# Tuning a nanobody against a glutathione S-transferase domain protein

The target was a glutathione S-transferase domain protein from Actinomycetes.

Target sequence: MIFHLAFVADWDAAQAPGEYTVSTRGASLADVGFIHCSTAEQWRGVRERFYADVLAADLVLLSIDPTGLDVRHEPPAPGAEELFPHLYGPLPVSAVTGTAPVE

Starting nanobody, numbered sequentially along the chain: QVQLQESGGGSVQAGGSLRLSCVASGSIVLVLSMDWYRQAPGKQRELVAGIYIGGTAFYGDFVKGRFTISRDNAKNTVYLQMDSLKPEDTAVYYCAALVILRGGREERYWGHGTQVTVSS

Computed backbone of the complex, before any changes:
Amino acid sequence: MIFHLAFVADWDAAQAPGEYTVSTRGASLADVGFIHCSTAEQWRGVRERFYADVLAADLVLLSIDPTGLDVRHEPPAPGAEELFPHLYGPLPVSAVTGTAPVE
Amino acid sequence: QVQLQESGGGSVQAGGSLRLSCVASGSIVLVLSMDWYRQAPGKQRELVAGIYIGGTAFYGDFVKGRFTISRDNAKNTVYLQMDSLKPEDTAVYYCAALVILRGGREERYWGHGTQVTVSS
């Protein structure tokens, strides 16, 4: 199980096409090359560091089943020790097993 | 590629103030964080302050409320307001940034540094 912090508007927009294509802070999958995701232990730190200025009501936490997805656990930069799950490709809405509000 | 350009360094008497600026430019998708480090002669480089794209700031212990970091995300610019300066603040101050590049992963870049000299 991996997680992604999504803007509510981006998650809502993904429903009709059936695919979510947004990475960190609204940067597109096309620009970044992957969707940045988190483990259960990592997502709160990401919220605190990179989304502190975003109202909780404007965020939603996506729970993602990685089965069949191209997920690679990679460092954010060369030489970094902490690995993050990077999804190389669109996130099918059907792979999202749950959503949760963010504090 | 990506360049970081510091400005605002110089000489000031103890008790004075300086405001450092750093601009990140190049092929950047996002600037996730911008930081200031300093290095005095004979010492290791040390963190002064950092700020994440969401506005959360953190400071080195020696700062003790004397410095304030801020950023302008639209300009990819970070500022360090340095008040109540002491001779021991004399150092080269370096800007650092963690960025996301187009088609790439996160990368850390450093500026060339700007000299701050505080005389008694």

Every structure and outcome here was computed, and none was confirmed at the bench.

## 1. Y52Q

Let's begin in the binder's CDR2, where Y52Q made a predicted binder about as good as the starting design, our parent sequence. The tyrosine had rested against target R49 and F50, while glutamine only grazed them. Apparently that aromatic packing was dispensable here. We kept the tyrosine.

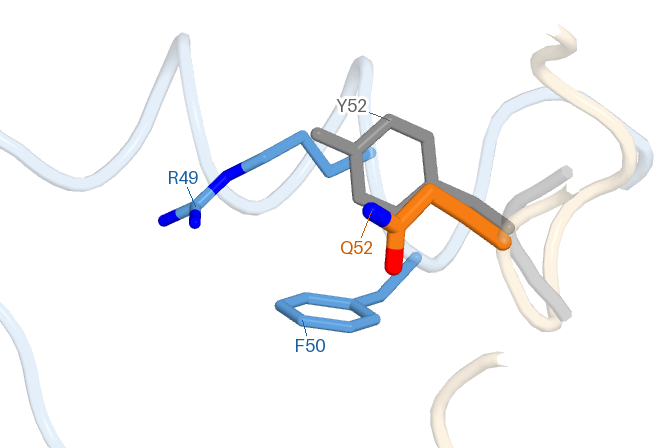
Y52Q beside target R49 and F50, with the old side chain gray, the new one orange and target residues blue. Each close-up shows one of several predicted models, with close polar atoms joined by dashes; the description keeps to bonds found in a majority of the models.

## 2. I53V and G54A

Next door, I53V with G54A gave a poorer predicted binder, and we dropped it. In the parent sequence, I53 lay against target R25 and F50, and G54 made a backbone hydrogen bond with target D53. The candidate could not be placed reliably. Valine may have reached too little of the surface, or alanine's methyl may have crowded the backbone contact.

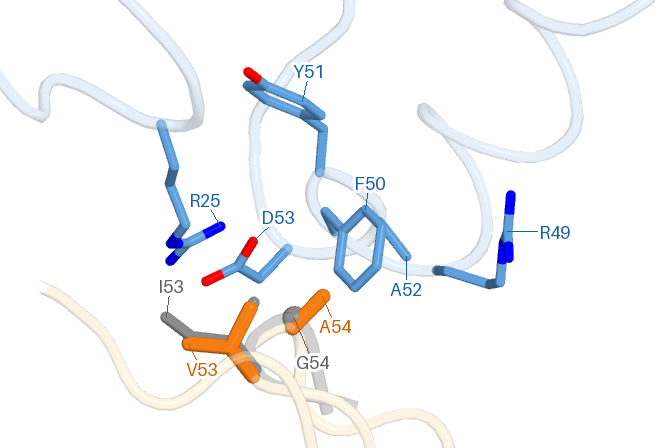
G54A and I53V near target R25, F50 and D53.

## 3. R108E

The CDR3 mutation R108E produced a better predicted binder and became the parent sequence. Neither arginine nor glutamate held a steady contact with the target, so contacts don't explain the gain. Reversing the charge might have affected the loop's shape or longer-range electrostatics.

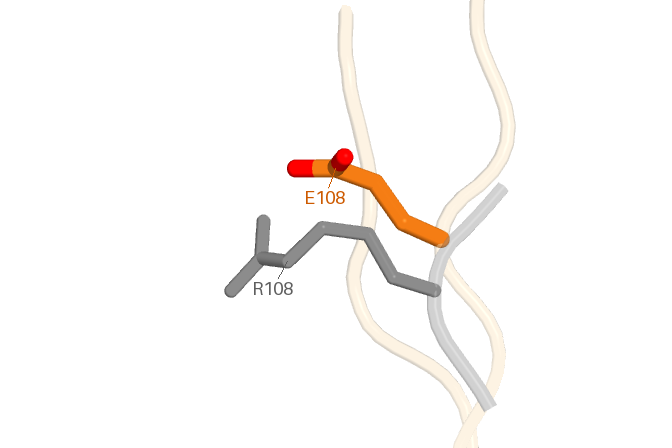
R108E, with no target residue close enough to draw.

## 4. T56H and G104Y

Pairing T56H in CDR2 with G104Y in CDR3 left us with a poorer predicted binder. T56 had hydrogen-bonded to the backbone of target E48, whereas histidine simply leaned on that residue. G104 had shared a backbone hydrogen bond with target V32, which tyrosine scarcely reached.

Notice that binder R105 gained packing and a salt bridge with target E74, evidently too little to compensate. We couldn't tell which mutation cost more, and kept neither.

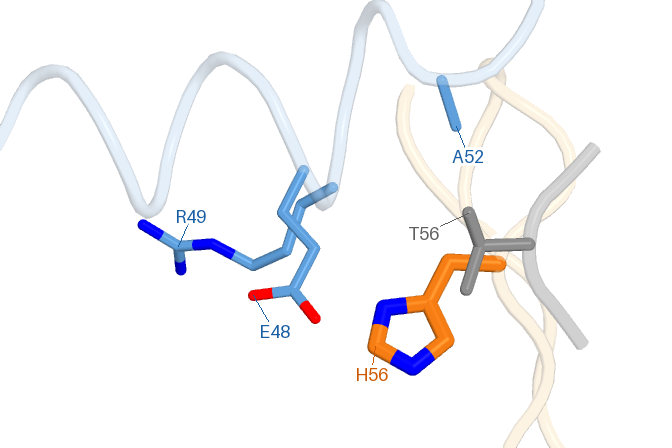
T56H beside target E48, R49 and A52.

## 5. L30F and R105F

With L30F in CDR1 and R105F in CDR3, the candidate was a far poorer predicted binder and was discarded. L30 had nestled against target T24 and A27, and R105 against target P78. No dependable pose emerged for the two phenylalanines. A rigid ring might have fitted badly at either site, but this pair couldn't tell us where.

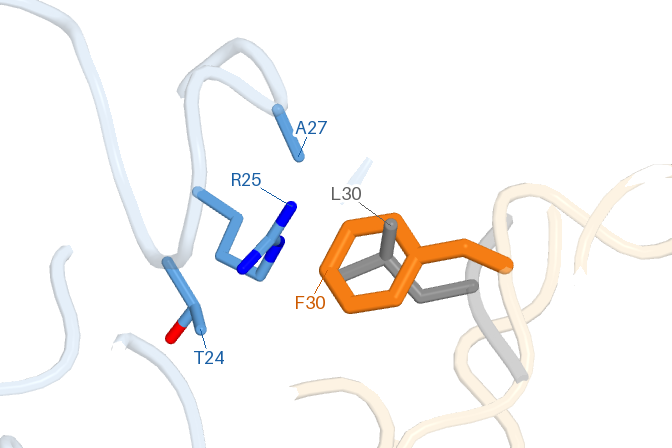
L30F near target T24, R25 and A27.

## 6. V29I and L98T

A better predicted binder came from V29I in CDR1 with L98T in CDR3, and both entered the parent sequence. Isoleucine sat against target D31 as valine had, with one more carbon to offer. Binder position 98 had no lasting target contact before or after.

Elsewhere, binder G54 picked up a backbone hydrogen bond with target R49. Perhaps the loops settled differently, though neither mutation could claim the credit alone.

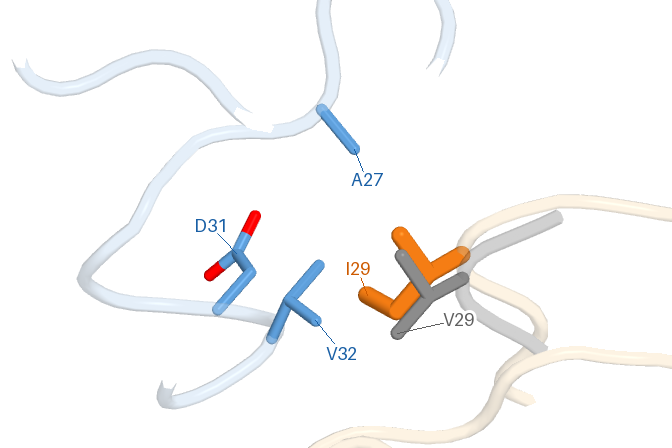
V29I beside target A27, D31 and V32.

## 7. I100T and R102K

Two CDR3 mutations, I100T and R102K, yielded a predicted binder on a par with the parent sequence, which stayed in place. Position 100 made no consistent target contact as either residue. At 102, lysine preserved arginine's salt bridge with target D31, suggesting that the positive charge mattered more than the group carrying it.

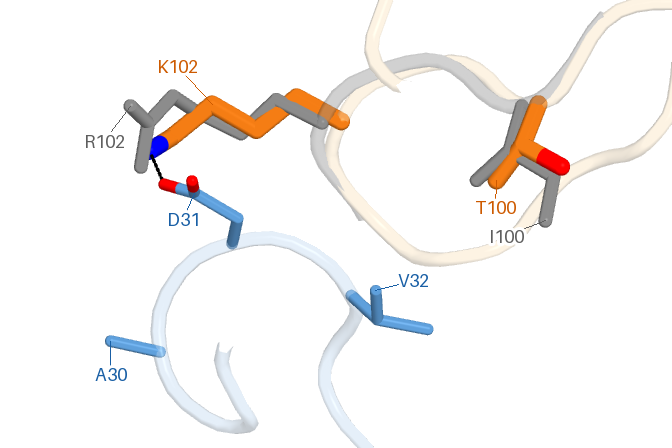
R102K and I100T, with target A30, D31 and V32.

## 8. E106Q

Also in CDR3, E106Q made neither a better nor a poorer predicted binder, so glutamate stayed. Both residues lay against target P76 and hydrogen-bonded to it backbone to backbone, an interaction that needs no side-chain charge. Glutamine added contact with target A77, while binder G54 lost its bond to target R49. Those shifts were presumably minor or offsetting.

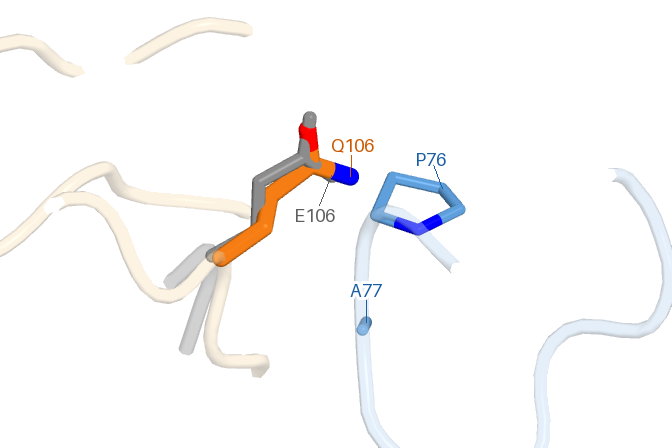
E106Q alongside target P76 and A77.

## 9. S33E

Back in CDR1, S33E gave us a better predicted binder, which we carried forward. Neither serine nor glutamate engaged the target steadily, so the contacts offered no explanation. As with R108E, a change toward negative charge had helped without an identifiable partner.

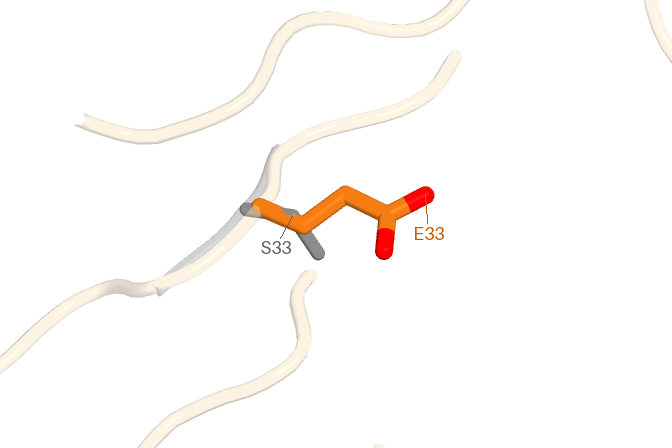
S33E, with no target residue near enough to show.

## 10. Y52R and G54P

The candidate combining Y52R and G54P in CDR2 was a much poorer predicted binder, and we set it aside. Y52 had rested on target R49, and G54 had made backbone hydrogen bonds with target R49 and D53. The new pose was too uncertain to interpret.

Think about the chemistry, though. Proline restricts the backbone and has no amide hydrogen to donate, while arginine would bring positive charge next to target R49. Either could have contributed.

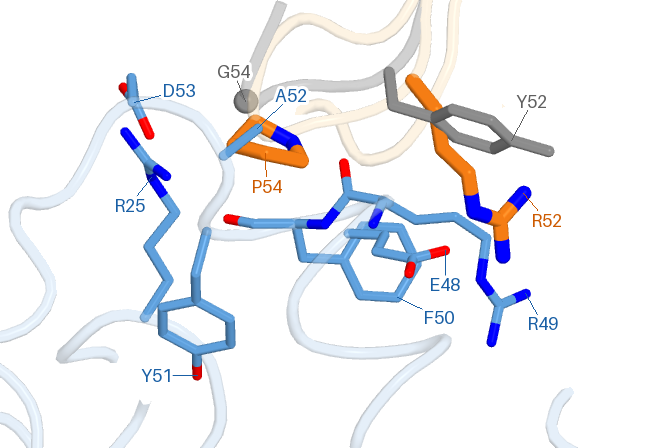
G54P and Y52R laid onto the parent sequence's pose, near target R49, F50 and D53.

## 11. I53E and G54S

I53E together with G54S also made a far poorer predicted binder, and the parent sequence stood. With no convincing pose, we could confirm neither the old I53 packing on target R25 and F50 nor the G54 bonds to target R49 and D53. Glutamate might seem a natural partner for target R25, but it probably suited the ring of F50 badly. Serine, meanwhile, added a side chain where there may have been no room.

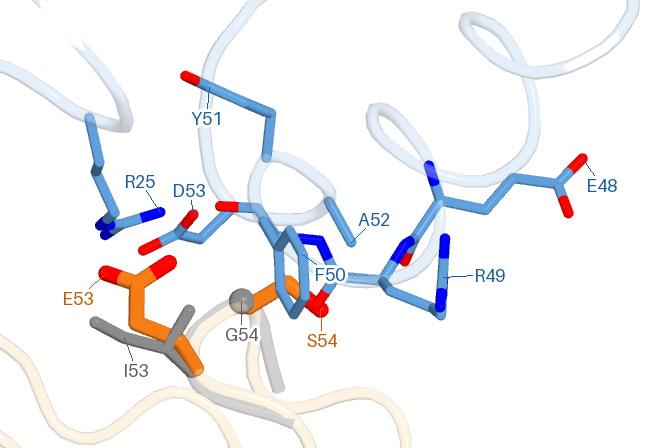
G54S and I53E laid onto the parent sequence's pose, near target R25, R49, F50 and D53.

## 12. L30F

On its own, L30F was a far poorer predicted binder, so leucine stayed. Phenylalanine still touched target T24, as leucine had. But look at CDR3: R105 lost its packing on target P78, and E106 lost its backbone hydrogen bond with target P76.

A side chain of the wrong shape in CDR1 may therefore have shifted the whole nanobody. This mutation alone could plausibly have accounted for the result of candidate 5.

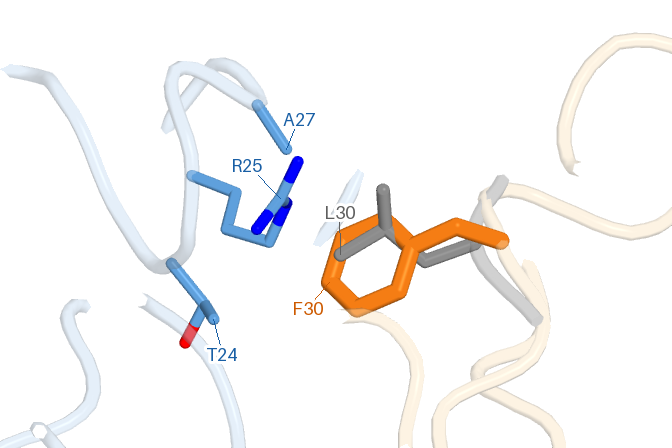
L30F beside target T24, R25 and A27.

## 13. G54N and E106Y

We got a much poorer predicted binder from G54N in CDR2 with E106Y in CDR3, and kept neither. Both original residues had made backbone hydrogen bonds, G54 with target R49 and D53, and E106 with target P76, against which it also packed. The candidate had no trustworthy pose.

Every replacement of G54 had now accompanied a decline, suggesting a need for glycine's small size or flexibility. Each had come with a second mutation, however, so that remained an inference.

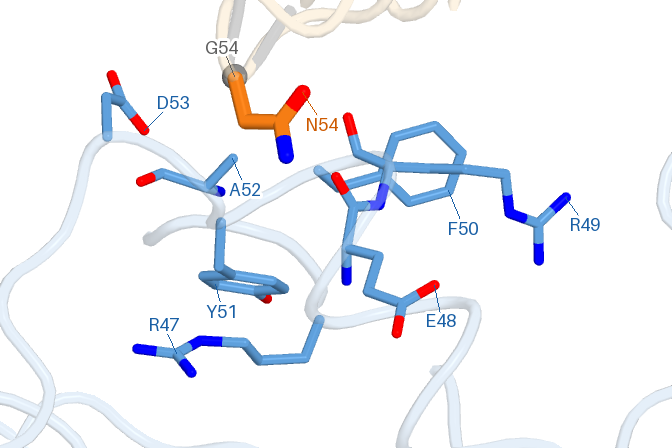
G54N laid onto the parent sequence's pose, near target R49, F50 and D53.

## 14. L32F

The single CDR1 mutation L32F made a far poorer predicted binder and was dropped. Leucine had packed against target F50; phenylalanine kept that contact and reached target T24 as well. Added contact didn't explain the decline, although the larger ring may have fitted awkwardly between the two target residues.

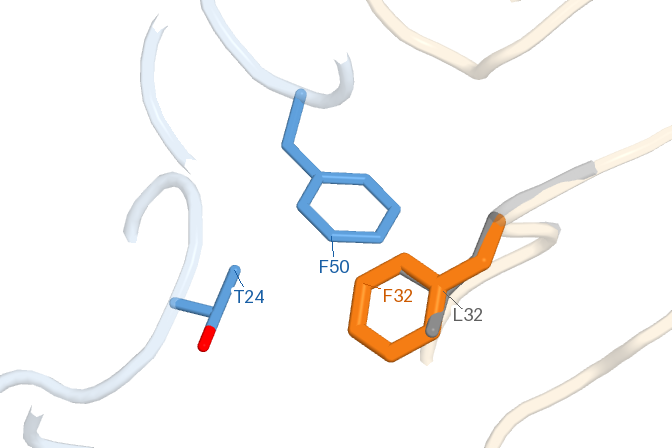
L32F with target T24 and F50.

## 15. G104A and R105K

In CDR3, G104A with R105K delivered a better predicted binder and became the parent sequence. Alanine gave up glycine's backbone hydrogen bond with target V32 and merely brushed it. Where R105 had rested on target P78, lysine settled against target F34, E74, P76 and H86, forming a salt bridge with E74 and a hydrogen bond to target Y88. Binder E106 also gained contact with target A77.

Lysine seemed well suited here, with a slim hydrocarbon stem for packing and a charged tip for polar partners. Still, alanine may have helped position it, so the credit belonged to the pair.

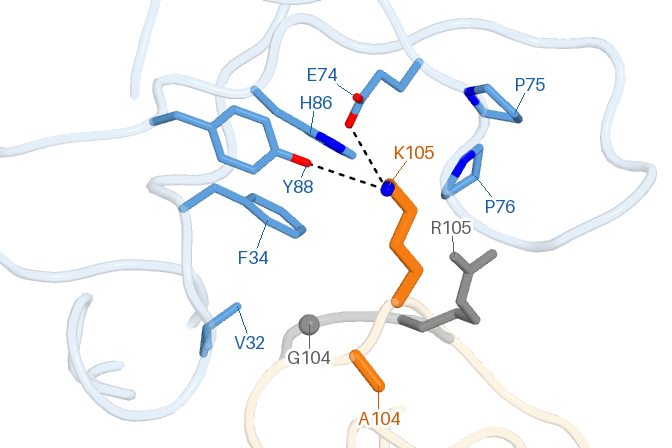
R105K and G104A among target V32, F34, E74, P76, H86 and Y88.

## 16. L30I and Y52Q

Combining L30I in CDR1 with Y52Q in CDR2 produced a far poorer predicted binder, which we discarded. L30 had lain against target T24 and A27, and Y52 against target R49 and F50, but the candidate found no reliable pose. Recall that Y52Q had been tolerated in the starting design. That cast suspicion on isoleucine, which branches closer to the backbone than leucine, though the combination or the changed background could also have mattered.

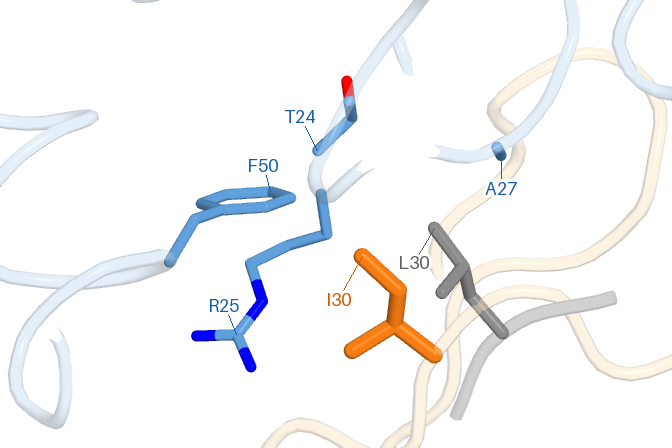
L30I near target T24, R25, A27 and F50.

## What this target wants

The best design was candidate 15, carrying V29I, S33E, L98T, G104A, R105K and R108E. It was a far better predicted binder than the starting nanobody, with a moderately confident modelled interface.

Final sequence: QVQLQESGGGSVQAGGSLRLSCVASGSIILVLEMDWYRQAPGKQRELVAGIYIGGTAFYGDFVKGRFTISRDNAKNTVYLQMDSLKPEDTAVYYCAATVILRGAKEEEYWGHGTQVTVSS

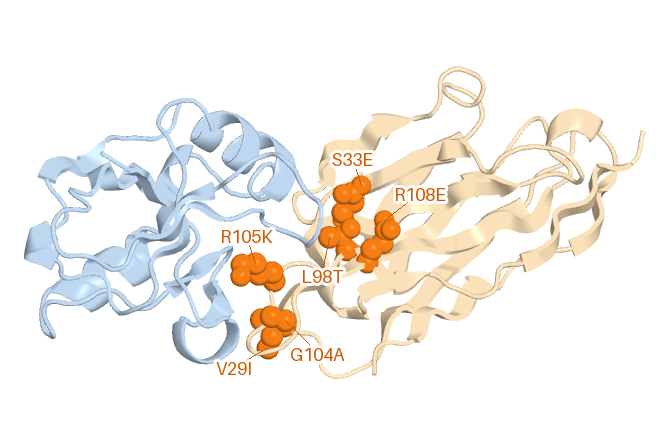
The final complex, with the target pale blue, the binder pale orange and side chains that differ from the start as orange spheres.

So what did the predictions favor? In CDR1, they favored aliphatic side chains of the right shape: I29 against target D31, L30 against target T24 and A27, and L32 against target F50. In CDR2, they favored keeping hydrophobic I53 on target R25 and F50, G54 against the backbone of target D53, and T56 bonded to the backbone of target E48, although these were only changed in pairs. Binder Y52 tolerated glutamine in the starting design.

In CDR3, the predictions favored a positive charge at 102 for target D31, supported by the backbone bond from G103. They also favored A104 with K105, whose side chain reached target E74 and Y88. Glutamate or glutamine served at 106 against target P76. Glutamates at binder positions 33 and 108 helped without steady contacts.

The clearest thing to avoid was phenylalanine at binder position 30 or 32. More tentatively, the predictions argued against isoleucine at 30 and against any replacement of G54.